Side-chain substitutions in a nanobody against a bacterial HTH cro/C1-type domain-containing protein

The target was a bacterial HTH cro/C1-type domain-containing protein, modelled with the sequence: MLFRRIRDLREDKDLNQSAIAGYLGIDQSTYSGYELGKVNVPIEALMKLADFHAVSLDYLTGRTNVKQAYPKE

The starting nanobody (VHH) had the sequence: QLQLVESGGGLVQAGGSLRLSCTASGSTYNGGWFRQGPGKEREFVAYILGSSGRTYYADSVKGRFTISRDNAKNTLYLQMNSLKSEDTAVYYCAAKDGGYPYQRFVWGKGTRVTVSS

Co-folded model of the target and the binder:
Amino acid sequence: MLFRRIRDLREDKDLNQSAIAGYLGIDQSTYSGYELGKVNVPIEALMKLADFHAVSLDYLTGRTNVKQAYPKE
Amino acid sequence: QLQLVESGGGLVQAGGSLRLSCTASGSTYNGGWFRQGPGKEREFVAYILGSSGRTYYADSVKGRFTISRDNAKNTLYLQMNSLKSEDTAVYYCAAKDGGYPYQRFVWGKGTRVTVSS
């Protein structure tokens, strides 16, 4: 499944793929597969990306256009 | 509008320590440190989340570097211990604007760290 916002949020920050792959603790080639929709994105990686970009999981996965993360607690 | 200024870089011997500072012109949310060594791509070093204060580190620096922040001073810190020649790089801080409706990600201009053997 392709999650277009994963790439869009990275490019908006002028981050290269290897930098965000380092944050996730994975190879750059695996991360590239996430952005291209060639590899299923684990839920843990989606949660870390949502945390990094400070967006909701719903925004990251395209279920809403509201960027703001839900309050925690 | 948000501006970030790094400081604390310099020349240090291997095994030594440095503390980098990144002072923001306003409040920030998520923020972190990245570095670019000679002939290399910019790489992740450390990140701290605005919501929880949770920290993340690249494997190459885990146990040696510590990210922290002082929200009253709008400052991120990177404490670098047990420095190695491989840590030689320009270190950049980056942060999200702390304003709720405005979430632009901003980069500093960098501070150079050189670790001599």

The site was mostly helical, spanning target L9 to Y23 and target K48 to A54, with a loop from target K67 onward alongside. Target L15, A19, Y23 and F52 offered a hydrophobic surface, and target D12, K13 and K67 supplied charges. The nanobody engaged the site through framework residues as well as its three binding loops (CDR1 to CDR3).

Numbering is sequential along each chain and follows no antibody scheme. Target residues are always marked as such; all others belong to the binder. Each variant was built on and compared with the incumbent, the best design up to that point. All structures and outcomes reflect a prediction model's reading of the interface, not laboratory measurement.

Y102D, in CDR3, was predicted to be advantageous and became the incumbent. Neither tyrosine nor aspartate kept a steady contact with the target, so the benefit was probably indirect. Neighbouring Q103 gained packing against target L9 and hydrogen bonds to target K13, while K96 no longer lay near that lysine's like charge. Packing of F34 against target F52 and of Y100 against target Q68 was lost.

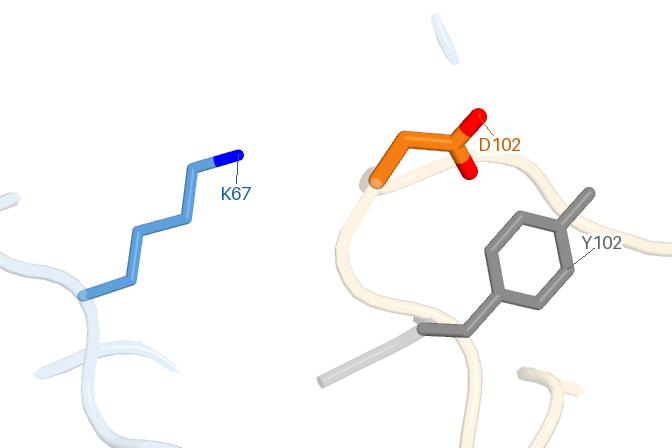
Y102D near target K67, with the old binder laid onto the new pose, the old side chain gray, the new one orange and the target blue. These views use one predicted model apiece and draw its polar contacts as dashes; the text follows the consensus of the predictions, so the two can differ.

The CDR3 pair Q103L and R104K was tolerated in the prediction, without displacing the incumbent. Leucine gave up the side-chain hydrogen bond to target K13 but kept the backbone one, and extended its packing from target L9 to target V55 and K67. K104 rested against target D12, which arginine had only grazed. The added packing may have offset the lost bond.

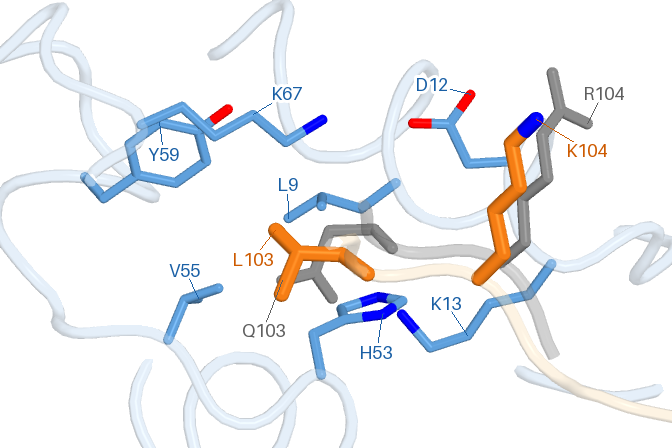
Q103L and R104K with target L9, D12, K13, V55 and K67.

N30W in CDR1, combined with F105D in CDR3, was predicted to be severely damaging. N30 had hydrogen-bonded to the backbone of target D51 and F52, and F105 had lain against target K13, L15 and F52. The variant could not be placed reliably. Either a bulky ring at a polar anchor or a charge on a hydrophobic patch could have been responsible.

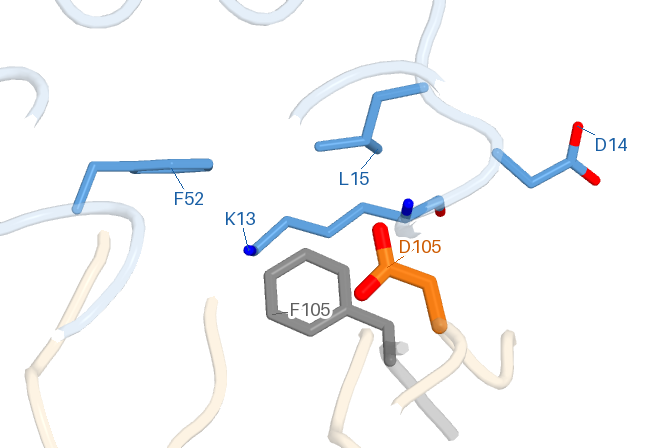
F105D with target K13, D14, L15 and F52.

The variant carrying Y47H, at the start of CDR2, and D102T came out far behind in the prediction. Y47 had packed against target F52 and hydrogen-bonded to its backbone, whereas D102 had no lasting partner. No dependable binding geometry emerged. The shorter histidine may have been unable to do both of tyrosine's jobs, although its effect was not isolated.

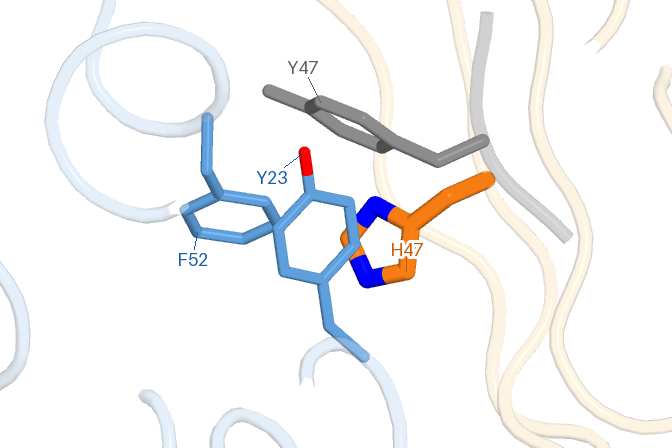
Y47H beside target Y23 and F52.

With Y29P in CDR1, the nanobody was predicted to bind much more weakly. Tyrosine had leaned on target A54, and proline made no steady contact. N30 also lost its hydrogen bond to target F52, F34 its packing on target A19, and E41 its hydrogen bond to target S18. These wider losses suggested that proline's constrained backbone disturbed the loop and the seating of the binder.

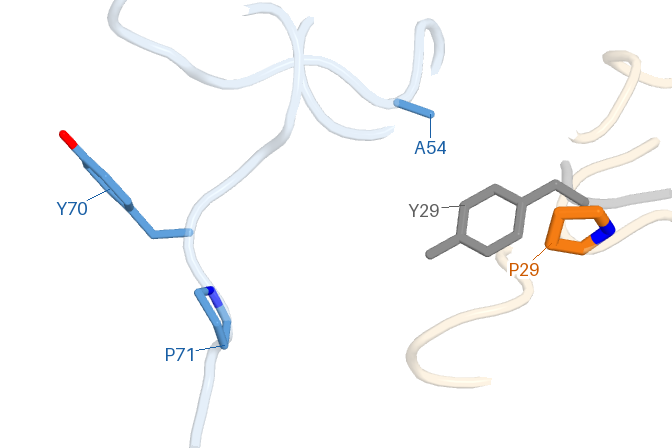
Y29P with target A54, Y70 and P71.

F105L was predicted to be strongly damaging. Where phenylalanine had spanned target K13, L15 and F52, leucine reached only the lysine. The binder shifted, and Q103 lost its side-chain hydrogen bond to target K13. Hydrophobicity alone was apparently insufficient at a patch that suited a broad, flat ring.

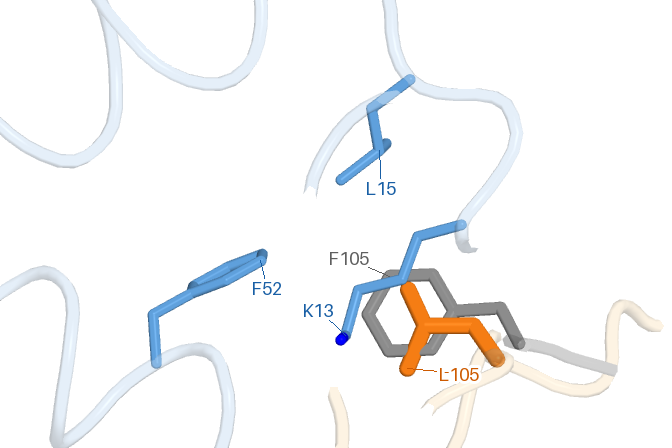
F105L against target K13, L15 and F52.

Together, R104A and F105E fell far behind the incumbent in the prediction. R104 had merely brushed target D12 and K13, while F105 had covered target K13, L15 and F52. The new complex was too uncertain to interpret. Exchanging that ring for a carboxylate was the likelier cause, given the result with leucine alone.

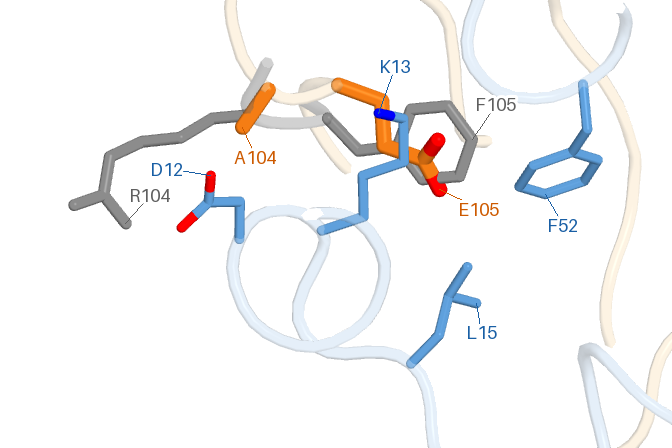
R104A and F105E, laid onto the earlier pose, with target D12, K13, L15 and F52.

Weaker binding was predicted for Q103I. Isoleucine preserved the packing against target L9 and the backbone hydrogen bond to target K13, but could not replace glutamine's side-chain bond. E41 also lost its hydrogen bond to target S18. Unlike the earlier leucine, isoleucine found no additional partners, which may explain why the polar loss went uncompensated.

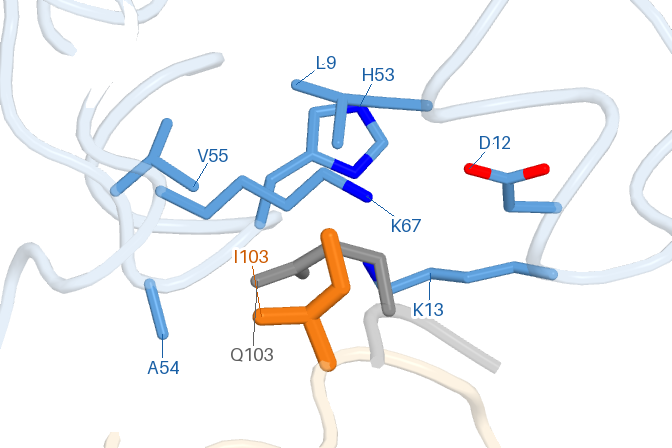
Q103I with target residues including L9, K13, V55 and K67.

N30K came out far behind in the prediction. The model found no convincing arrangement to replace the one in which asparagine bonded to the backbone of target D51 and F52. Lysine can also donate hydrogen bonds, but it is long and charged, and this position appeared to call for a compact, neutral amide.

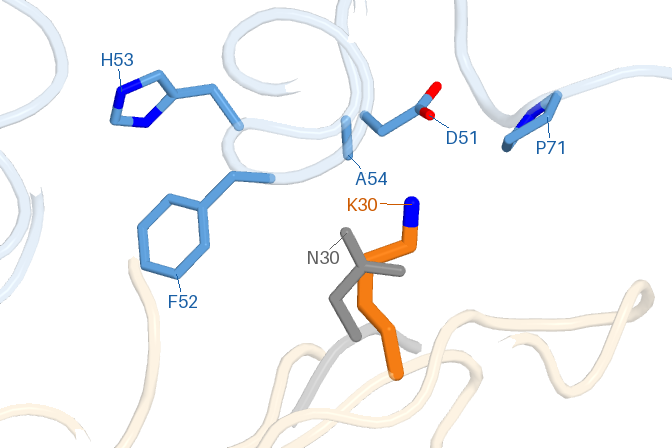
N30K with target D51, F52, H53, A54 and P71.

Pairing Y47M with the CDR3 substitution P101S was predicted to be damaging. Methionine still lay against target F52 but made no hydrogen bond to it. S101 formed a backbone hydrogen bond to target K67, which proline had scarcely reached. L49 gained packing on target Y23 and F52, as did Q103 on target K67. The loss of tyrosine's ring and hydroxyl plausibly outweighed these additions.

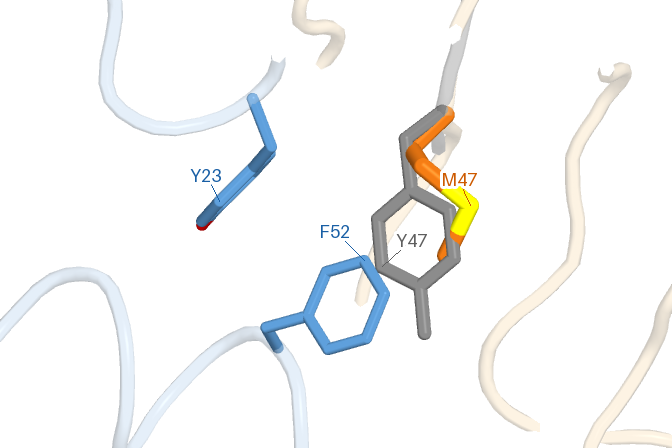
Y47M beside target Y23 and F52.

For N30K with Q103E, the prediction was much weaker binding. The substitutions removed the amides that had bonded to the backbone of target D51 and F52 and to target K13, respectively, and no trustworthy pose resulted. Because N30K had been as disruptive alone, little could be learned about glutamate at 103.

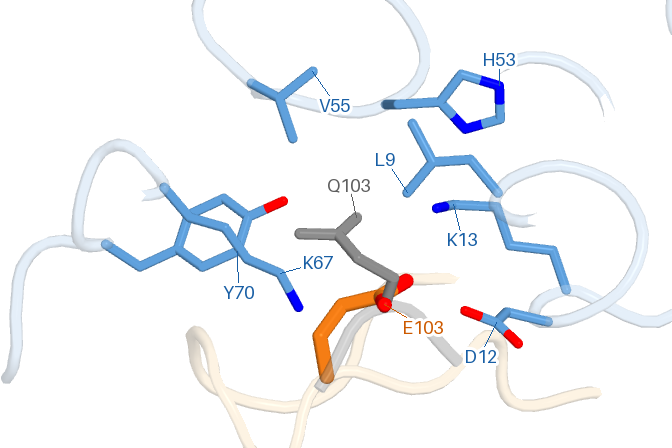
Q103E, laid onto the earlier pose, with target residues including L9, D12, K13 and K67.

Y56E, on the strand leaving CDR2, was predicted to be tolerated but was not carried forward. Glutamate rested against target Y23 as tyrosine had, suggesting that this contact did not require an aromatic ring.

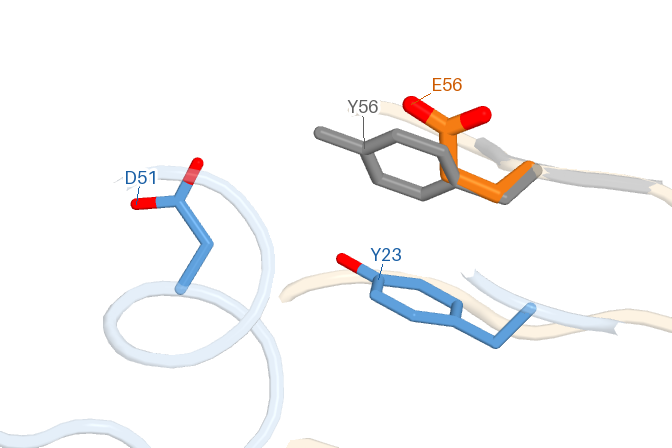
Y56E with target Y23 and D51.

The CDR3 substitutions K96I and Q103S came out ahead in the prediction, and both joined Y102D in the new incumbent. Lysine had lain against target Y70, whereas isoleucine packed against target K13, a contact free of charge repulsion. Serine gave up glutamine's packing on target L9 and side-chain bond to target K13, while keeping the backbone bond. It hydrogen-bonded to target D12 and K67, and both it and R104 packed against target D12. A small hydroxyl that can donate and accept hydrogen bonds may suit these oppositely charged partners, but neither substitution was tested alone.

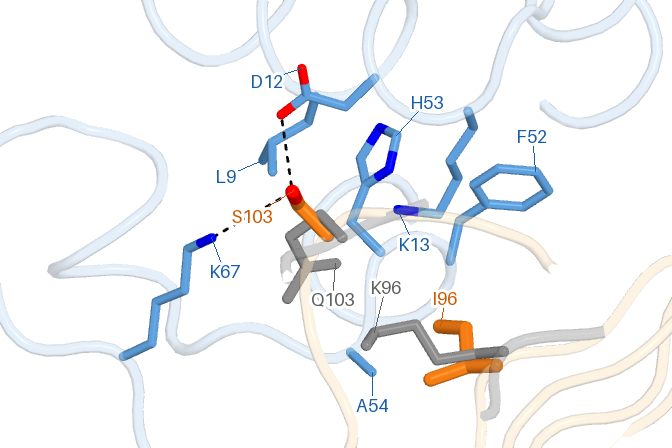
K96I and Q103S with target residues including L9, D12, K13 and K67.

Y47W with D102E was predicted to bind far more weakly than this incumbent. Tryptophan kept tyrosine's packing on target Y23 and F52 but lost the hydrogen bond to the latter's backbone. E102 gained a backbone hydrogen bond to target K67, F34 met target F52, and I96 moved from target K13 to target H53. S103 lost its hold on target D12. The missing polar contacts may have mattered most, with either substitution potentially contributing.

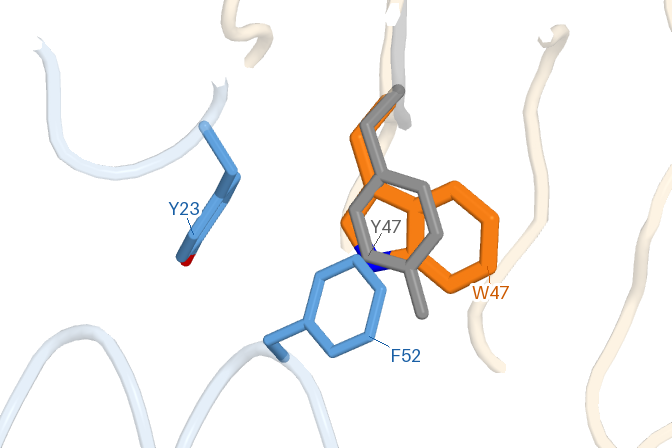
Y47W beside target Y23 and F52.

The reversion D102Y, combined with S103V, came out about level in the prediction, and the incumbent stood. Position 102 still had no steady partner. Valine only packed against target K67, forfeiting serine's hydrogen bonds, while R104 left target D12 and F34 gained target F52. The contacts did not explain why these losses cost so little.

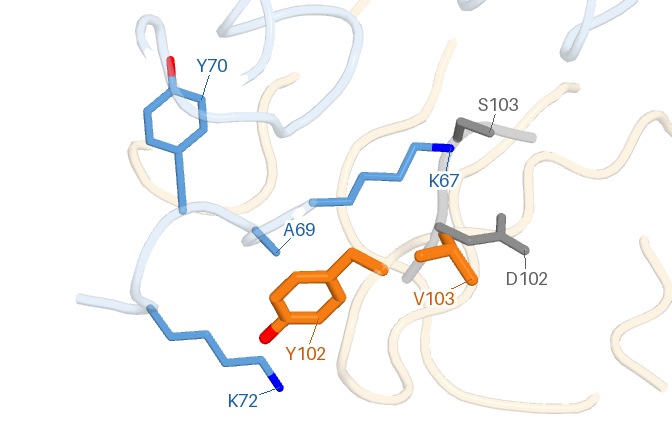
D102Y and S103V with target K67, A69, Y70 and K72, the old binder laid onto the new pose.

S103L and F105L were jointly predicted to be damaging. L103 retained the backbone bond to target K13 but traded serine's other hydrogen bonds for packing along target K67, Q68 and A69. L105 reached target K13 and L15 but not target F52, and R104 parted from target D12. New contacts from Y29 to target Y70 and K72, and from F34 to target F52, did not compensate. F105L was the stronger suspect, given its earlier behaviour.

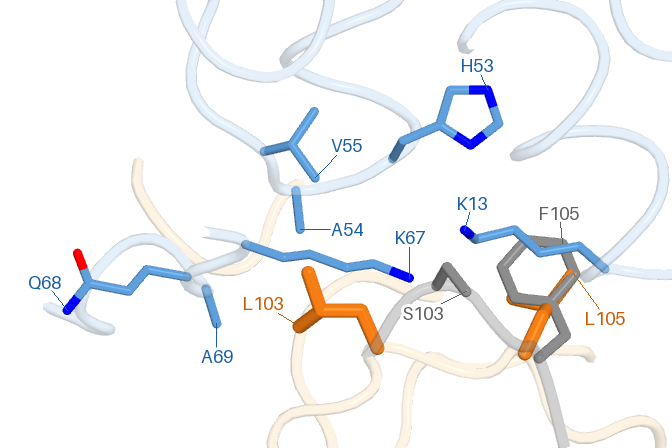
S103L and F105L with target residues including K13, K67, Q68 and A69.

Y29V with S103E came out behind in the prediction. In this incumbent, Y29 packed against target A54 and Y70 and bonded to the backbone of target P71; valine only skimmed target A54. Glutamate kept none of serine's contacts, perhaps because target D12 repelled it. R104 lost target D12 and F105 lost target F52, although F34 gained target F52 and I96 gained target H53.

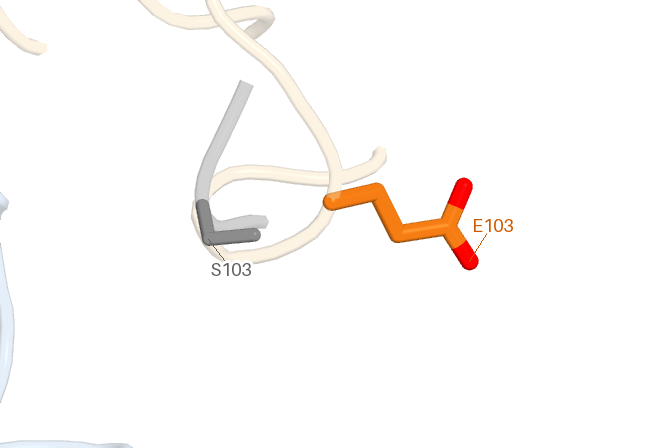
S103E, with the old binder laid onto the new pose.

The prediction for Y47K was severely damaging. Tyrosine's packing on target Y23 and F52 and its bond to the target backbone gave way to a complex that could not be modelled with confidence. A flexible, charged side chain was presumably a poor match for this aromatic surface.

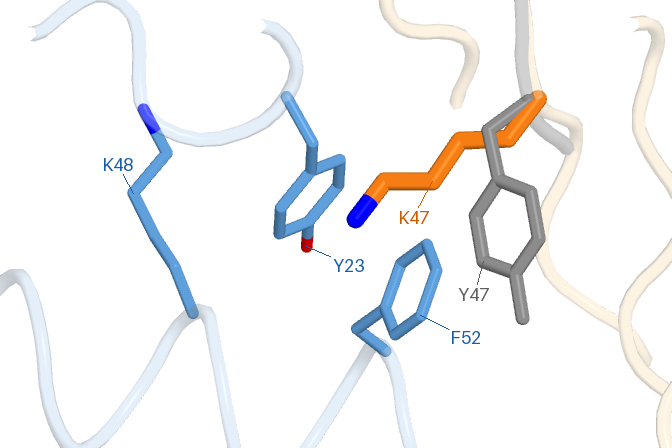
Y47K, laid onto the earlier pose, with target Y23, K48 and F52.

Y29A was predicted to be tolerated, leaving the incumbent unchanged. Alanine retained none of tyrosine's contacts with target A54, Y70 and P71, so these appeared dispensable. This supported a backbone explanation for Y29P and pointed toward S103E in the pair containing Y29V, though an effect of valine's branching was not excluded.

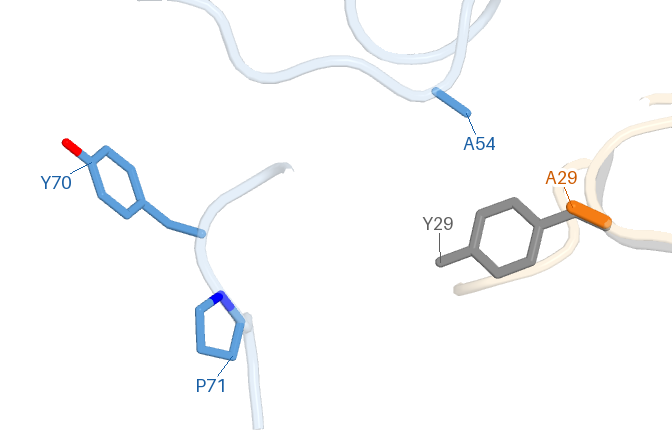
Y29A with target A54, Y70 and P71.

The best design overall carried K96I, Y102D and Q103S. It came out far ahead of the starting nanobody in the prediction, with a confidently modelled interface.

Its sequence was: QLQLVESGGGLVQAGGSLRLSCTASGSTYNGGWFRQGPGKEREFVAYILGSSGRTYYADSVKGRFTISRDNAKNTLYLQMNSLKSEDTAVYYCAAIDGGYPDSRFVWGKGTRVTVSS

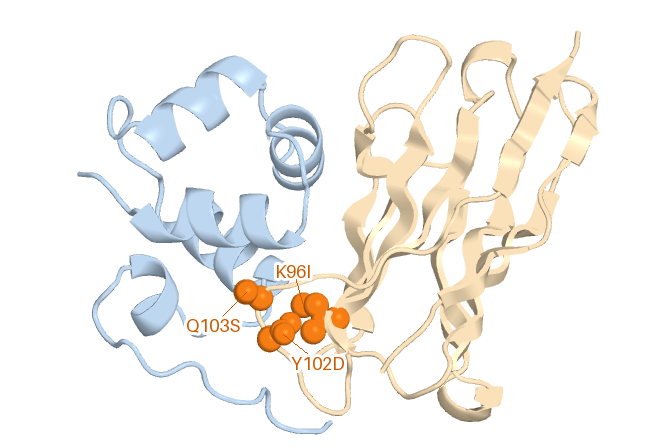
The final complex, with the target pale blue, the binder pale orange, and K96I, Y102D and Q103S as orange spheres.

Taken together, the predictions favored keeping N30, Y47 and F105 as anchors. Position 30 suited a small amide bonded to the backbone of target D51 and F52. Position 47 suited a tyrosine that combined packing on target Y23 and F52 with a hydrogen bond to the target backbone. Position 105 suited an aromatic ring spanning target K13, L15 and F52. Around them, F34, F44, L49 and W107 supplied packing, and E41 and R42 bonded to target N16, although none of these was varied.

The predicted gains lay in CDR3, with aspartate at 102, probably acting indirectly, and then hydrophobic isoleucine at 96 paired with small, polar serine at 103. There was latitude at 102 and 103 in some combinations, and the tyrosines at 29 and 56 could each be replaced. The predictions disfavored proline at 29, isoleucine at 103 and possibly glutamate there, and every variant that altered an anchor, whether by adding charge or by exchanging one hydrophobic side chain for another.